The target is a deazaflavin-dependent nitroreductase family protein from Nocardiaceae. Its sequence: MVLPRTLAKFNRSVTNRVAGLFAGRAPGFAILQHRGRKSGRLYRTPISIFHTDDVYRIAMTYGREVDWAKNICAAGEFSVETRGHVLDLTDPVVHRDPTAAWAPVVVRPWLRVLSAEYYVEARAIAR

The binder is a 64-residue miniprotein with three helices. Its starting sequence: MTFERFSRILRGAARRYRKSPNNGYVTYIFFFMAHEFRIFLIAALGLDDDAEIDEIIYRVVFGQ

The site on the target spans the N-terminal loop and helix, a strand carrying P46, I47 and S48, a loop with T61 and Y62, and a hydrophobic helical stretch from V106 to L114. Every structure and binding effect described here is computed, not measured. Each variant is built on the best design so far, called the reference, and compared with it.

The first variant is F32Y/R38Y, both in helix 2. Binder F32 rests against target F50, V107 and L111, while R38 has no steady partner. Predicted binding by this variant trails that of the reference, and no reliable bound structure emerges. A hydroxyl probably suits the oily surroundings of position 32 poorly, though R38Y may share the blame.

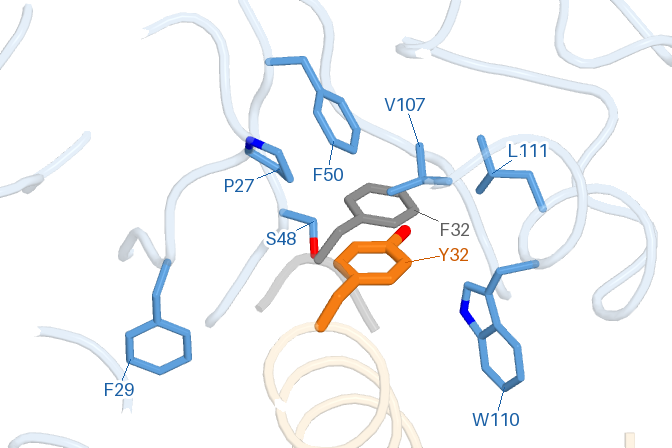
F32Y, with the old side chain in gray, the new one in orange, and target residues including F50, V107 and L111 in blue. The close-ups each come from a single predicted structure, whose polar contacts are dashed; only those that persist from model to model count as bonds in the text.

Next comes H35E/F40I. Binder H35 touches target F29 and I47 and hydrogen-bonds to the I47 backbone, and binder F40 lies against target Y62. With H35E/F40I, the binder is predicted to hold the target far less firmly. Its placement becomes uncertain, plausibly because two contacting rings disappear and a charge arrives beside nonpolar residues.

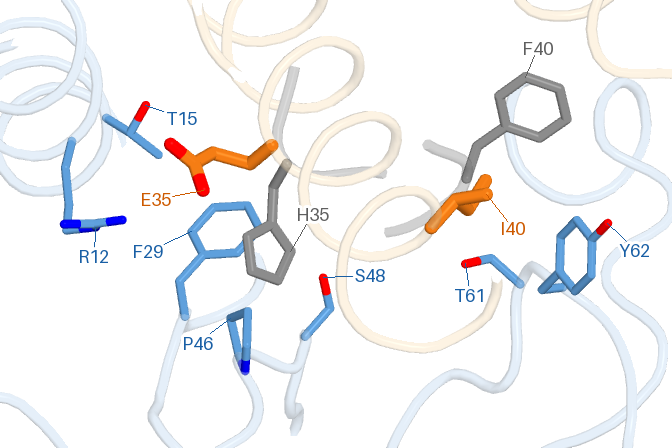
H35E/F40I, with target F29, P46, S48 and Y62.

A43E/F62N changes binder A43, which grazes target Y62, and binder F62 in helix 3, which leans on target F10. Put simply, the pair should make this binder stick more tightly, according to the prediction. Binder N62 meets target V2 and L3 and hydrogen-bonds to the L3 backbone, while E43 brushes target T45, Y62, V66 and W68. Binder R18, F30 and F31 also gain contacts near the target's N-terminus. The amide may help anchor that segment, although neither substitution is tested alone. Both enter the reference.

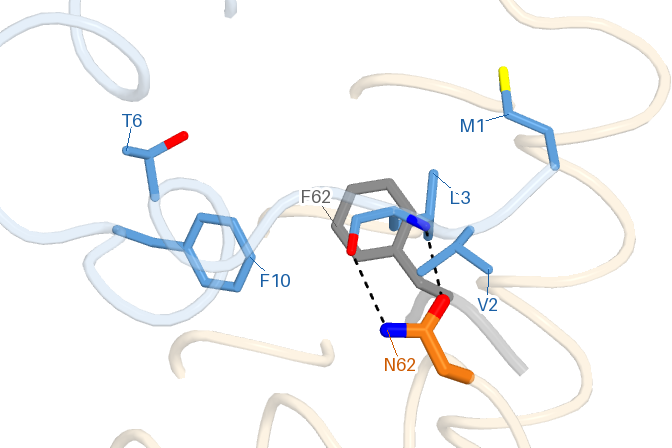
F62N, with target V2, L3 and F10.

I39W replaces a helix 2 isoleucine that sits among target P46, I47 and Y62. Computed binding falls far below that of the reference, with no dependable model of the complex. The indole is probably too large for the space between the target's strand and loop.

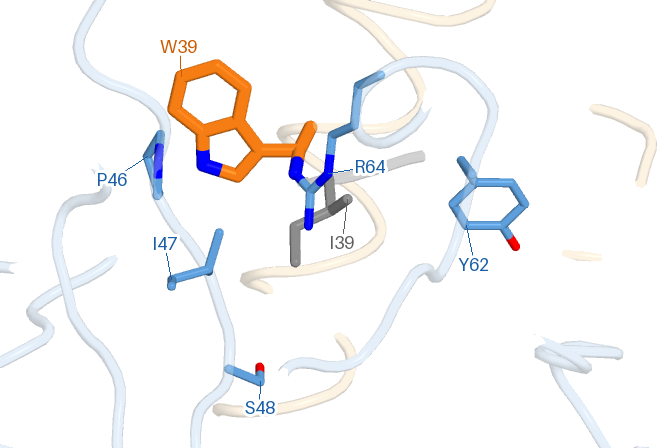
I39W, with target P46, I47 and Y62.

In R5M/A34Y, binder R5 only skims target V113, and A34 has no steady contact. With these substitutions, the binder is expected to hold the target less firmly. Binder M5 finds no partner, while Y34 touches target L7 and hydrogen-bonds to the backbone of target R5. Elsewhere, contacts come and go, and binder Y25 loses its hydrogen bond to target W110. Making room for the new ring may cost more than it returns.

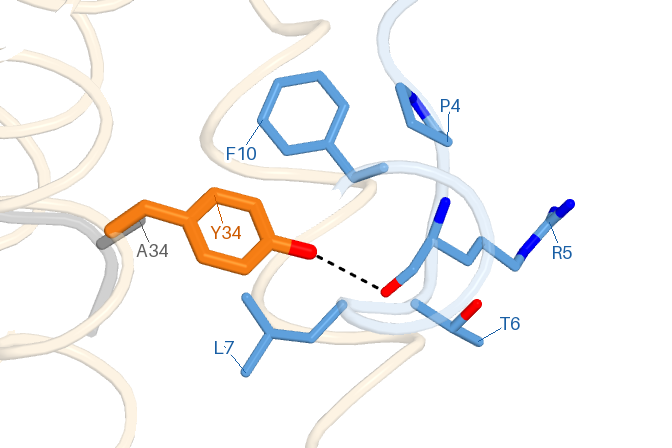
A34Y, with target R5, L7 and F10.

A13L/Y25E alters binder A13, a helix 1 residue with no steady contact, and Y25, which touches target V106 and hydrogen-bonds to W110. In short, the modelled binder sticks more tightly. L13 now lies against target W110, and E25 keeps the V106 contact without the hydrogen bond. Binder Y28 and I29 also reach V106. Better coverage of this hydrophobic stretch is a likely explanation, but the credit belongs to the pair, and both are carried forward.

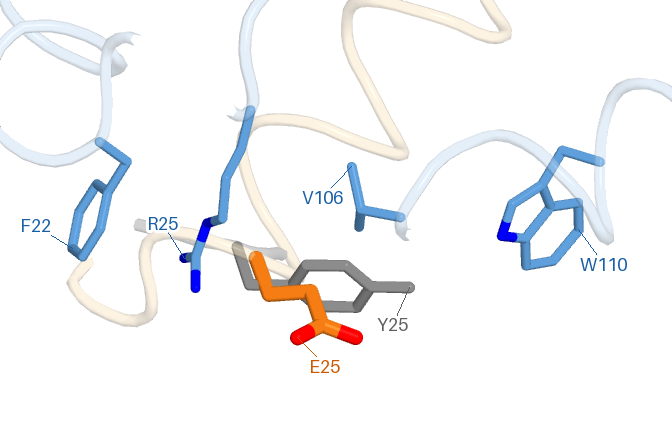
Y25E, with target F22, V106 and W110.

I9F enlarges a helix 1 residue in light contact with target W110 and V113. Predicted binding by the I9F variant trails that of the reference. F9 settles against V113 alone. The contacts do not clearly explain the decline.

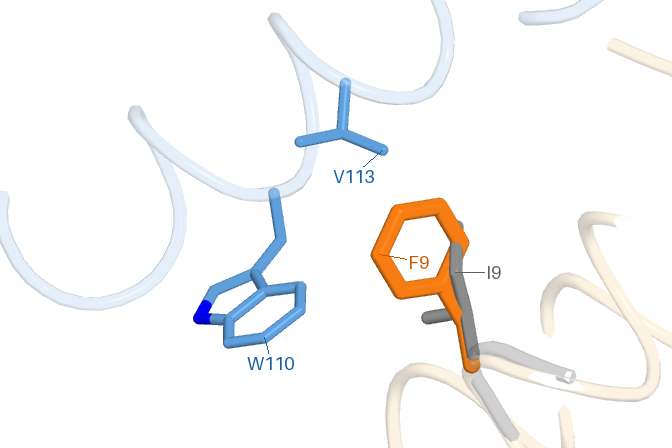
I9F, with target W110 and V113.

F40Q puts an amide in place of the binder ring that meets target Y62. With F40Q, the computed hold on the target is far weaker, and the binder has no convincing placement. This single substitution suggests that aromatic packing against Y62 matters a great deal.

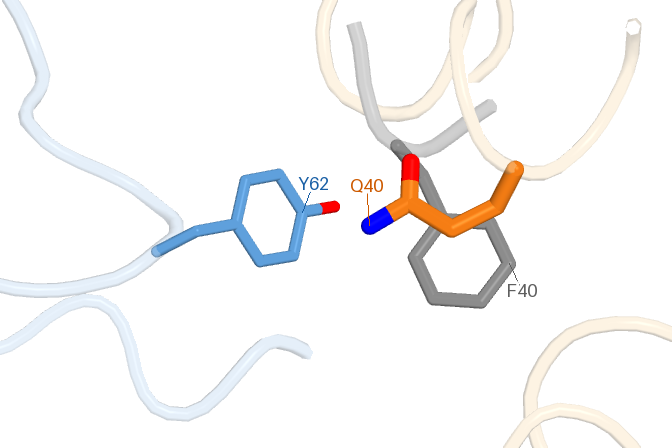
F40Q laid onto the reference's pose, with target Y62.

R38F/F40V changes that same ring along with binder R38, which in the current reference touches target P46. Put simply, the pair is predicted to make the binder stick far less tightly. No trustworthy complex results. Valine probably cannot cover target Y62 as phenylalanine does, and the effect of R38F cannot be separated out.

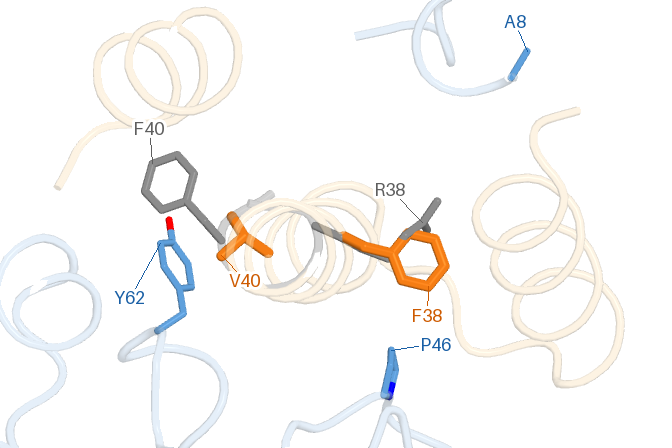
R38F/F40V, with target A8, P46 and Y62.

Y28M/I39V acts on binder Y28, which contacts target P27, V106 and V107, and on I39, beside target P46, I47 and Y62. Modelled binding falls short of the reference's. M28 keeps the tyrosine's partners and adds target F22 and A26, but V39 no longer reaches I47, and binder E43 loses a hydrogen bond to target W68. The shorter valine may leave a gap, though losing the ring at 28 could also matter.

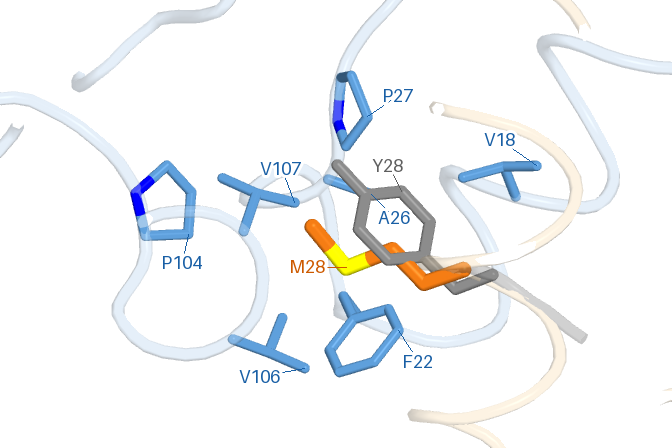
Y28M, with target F22, A26, P27, V106 and V107.

A34S adds a hydroxyl to a binder alanine that has no steady contact. With A34S, the binder is predicted to hold the target about as firmly as before. S34 hydrogen-bonds to target N11, and binder E36 gains a hydrogen bond to target Y62. The N11 bond uses the binder's backbone, so the serine side chain probably adds little. The reference keeps alanine.

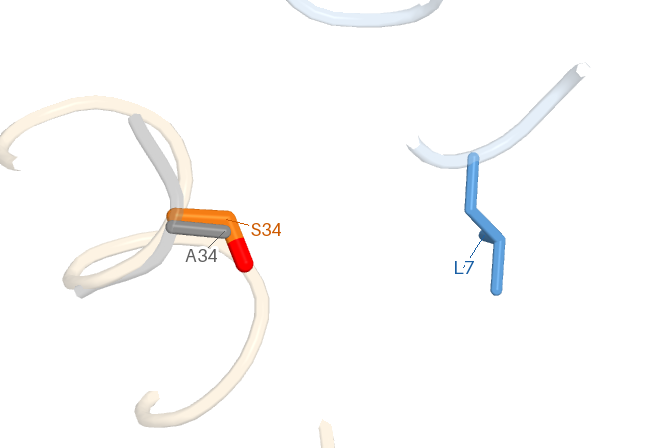
A34S, with target L7.

I39Y/N62I replaces binder I39, next to target P46, I47 and Y62, and binder N62, which engages target V2 and L3. In plain terms, the binder is expected to stick far less tightly. Y39 trades P46 and I47 for target T45, T61 and W68, hydrogen-bonding to the last, while binder I62 has no steady contact. The new bond apparently cannot make up for what is lost at the strand and the N-terminal loop.

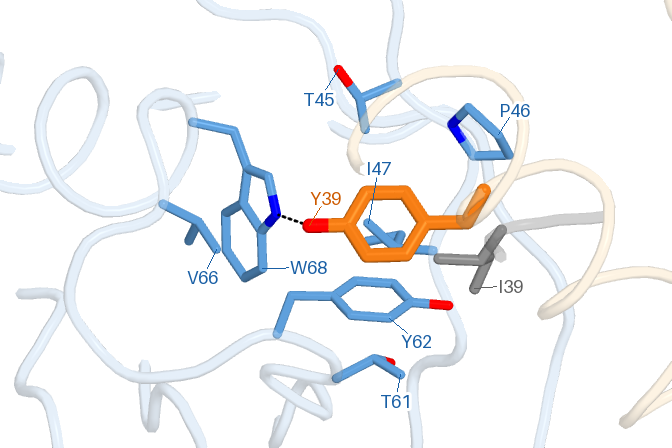
I39Y, with target T45, P46, I47, Y62 and W68.

I39M/I42M swaps two binder isoleucines that both touch target P46, with I39 also reaching I47 and Y62. Predicted binding lags far behind that of the reference. M39 retains only P46, and M42 has no lasting partner. Flexible methionines seem to fill this surface less well than compact, branched isoleucines.

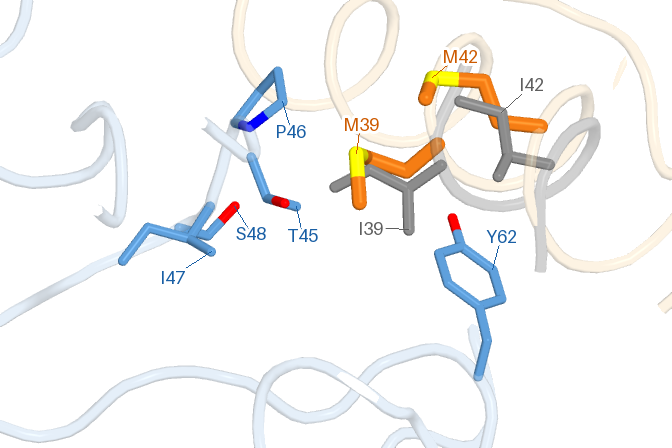
I39M/I42M, with target P46, I47 and Y62.

M1Y changes the binder's first residue, which lies on target V113 and L114. With M1Y, the modelled binder holds the target far less firmly. Y1 keeps both partners, and binder Y28 even gains a hydrogen bond to the backbone of target P27. The contacts leave this large drop unexplained.

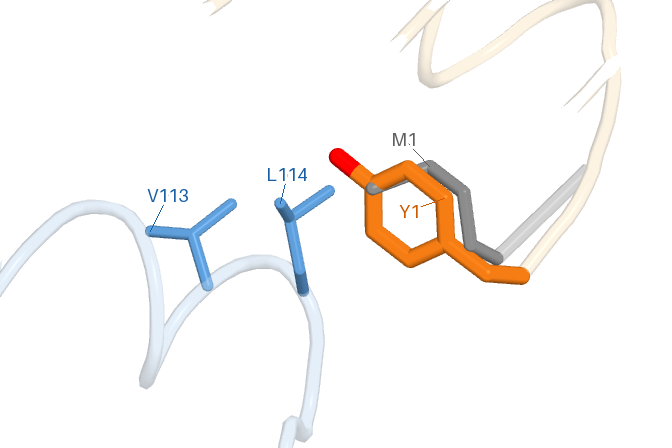
M1Y, with target V113 and L114.

A14W/F32E involves binder A14, which just reaches target L3, and F32, nestled among target F50, V107 and L111. Put simply, the prediction is a binder that sticks far less tightly. It finds no reliable position on the target. Burying a carboxylate among hydrophobic side chains is the likely problem, although the bulky tryptophan may contribute.

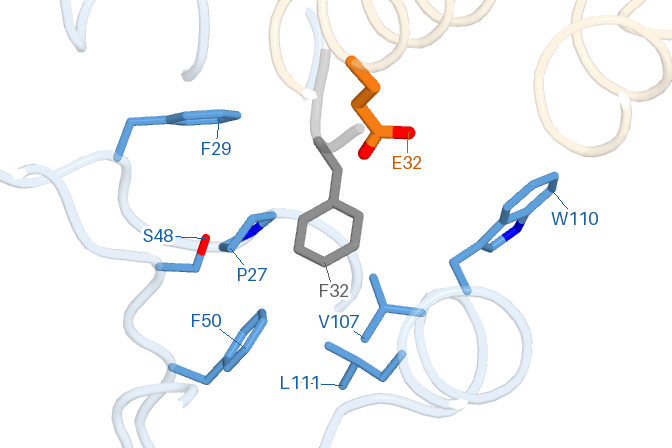
F32E laid onto the reference's pose, with target F50, V107 and L111.

F6I replaces a helix 1 ring that rests on target L114. Computed binding by the F6I variant surpasses that of the reference. I6 touches both L114 and target Y62, and hydrogen bonds appear from binder E36 to Y62 and from binder Y28 to the backbone of target P27. The smaller, branched side chain may let the binder seat more snugly. F6I joins the reference.

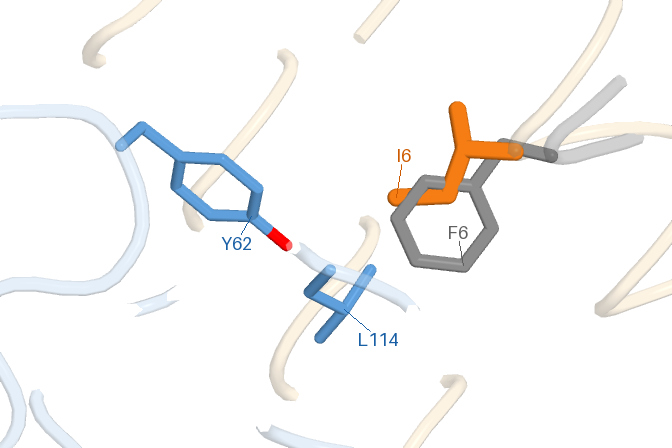
F6I, with target Y62 and L114.

S7A changes the next binder residue, which has no steady target contact. With S7A, the binder is predicted to hold the target far less firmly. A7 makes no steady contact either, yet binder I6 and E36 lose their newly gained links to target Y62, and binder F31 leaves target F29. The effect looks indirect, and the contacts do not reveal its cause.

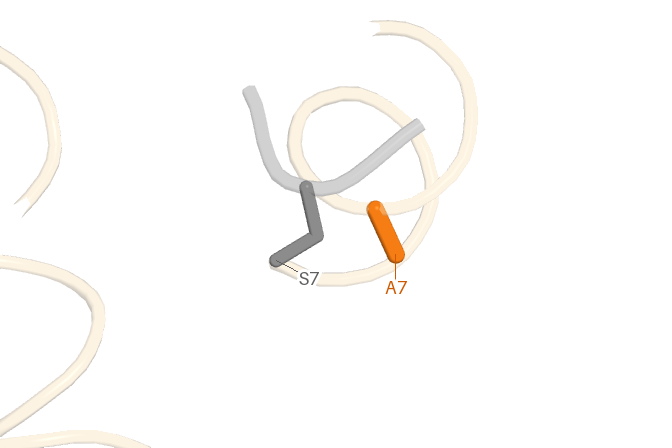
S7A, with no target residue close enough to be drawn.

F32E/E55M alters binder F32, against target F50, V107 and L111, and E55 in helix 3, which forms a salt bridge with target R5. In short, the binder is expected to stick far less tightly, and no credible complex is obtained. A charge in a nonpolar pocket and the removal of a salt bridge probably both count against it.

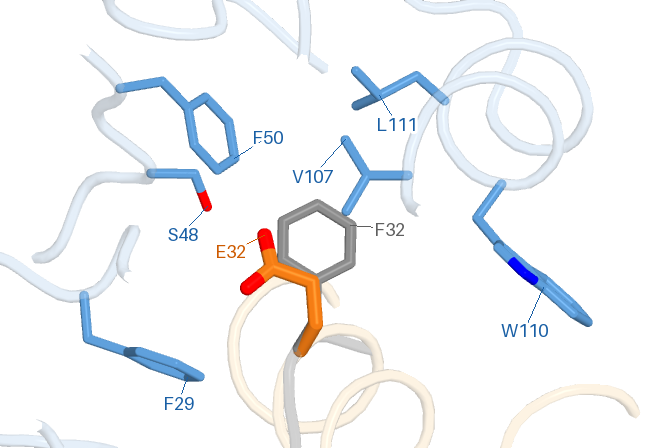
F32E laid onto the reference's pose, with target F50, V107, W110 and L111.

F30R/N62L changes binder F30, which lies on target L3 and L7, and binder N62, which touches target V2 and hydrogen-bonds to the L3 backbone. Predicted binding trails the reference's by a wide margin. The binder shifts on the target, leaving R30 without a steady partner and L62 only skimming target T15 and A19. Binder Y17 and R18 also lose L3, suggesting that the pair releases the target's N-terminal loop.

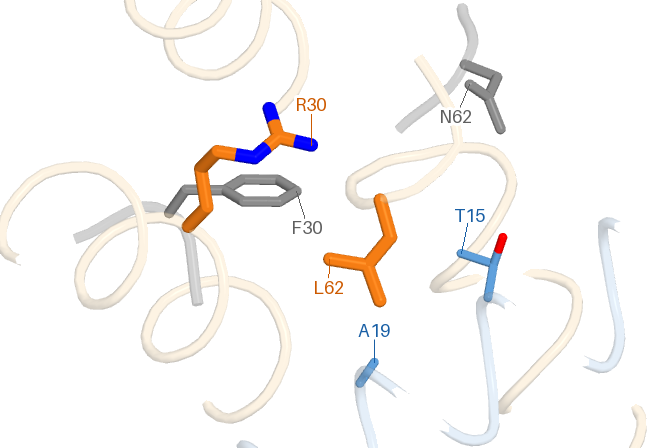
F30R/N62L, with the old binder laid onto the new pose and target T15 and A19 drawn.

The best design overall carries F6I/A13L/Y25E/A43E/F62N. It is predicted to bind far better than the start, and its interface is modelled with confidence. Its sequence: MTFERISRILRGLARRYRKSPNNGEVTYIFFFMAHEFRIFLIEALGLDDDAEIDEIIYRVVNGQ

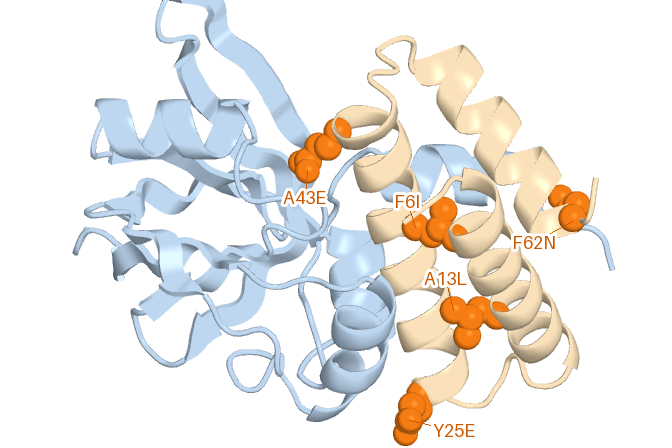
The final complex, with the target in pale blue, the binder in pale orange and the side chains that differ from the start as orange spheres.

For this target, the predictions favor a closely fitted, largely hydrophobic helix 2. That means phenylalanine at binder position 32 for target F50, V107 and L111, isoleucine at 39 for target P46, I47 and Y62, and phenylalanine at 40 for Y62. Polar residues sit between them: binder H35 hydrogen-bonds to the backbone of target I47, and E36, which is never varied, bonds to target S48, T61 and Y62.

Around that core, the predictions favor branched aliphatic side chains in helix 1, with isoleucine at 6 facing target Y62 and L114, and isoleucine at 9 and leucine at 13 facing target W110. At binder position 62, they favor an asparagine that can bond to the backbone of target L3. The support for L13 comes jointly with E25, and that for N62 jointly with E43.

The computed results argue against polar or charged side chains at binder position 32, reshaping the isoleucine at 39, removing the ring at 40, and returning a hydrophobic residue to 62, though much of that evidence comes from paired substitutions. They also favor leaving binder M1 and S7 alone, since a single substitution at either carries a large predicted cost that its own contacts do not explain.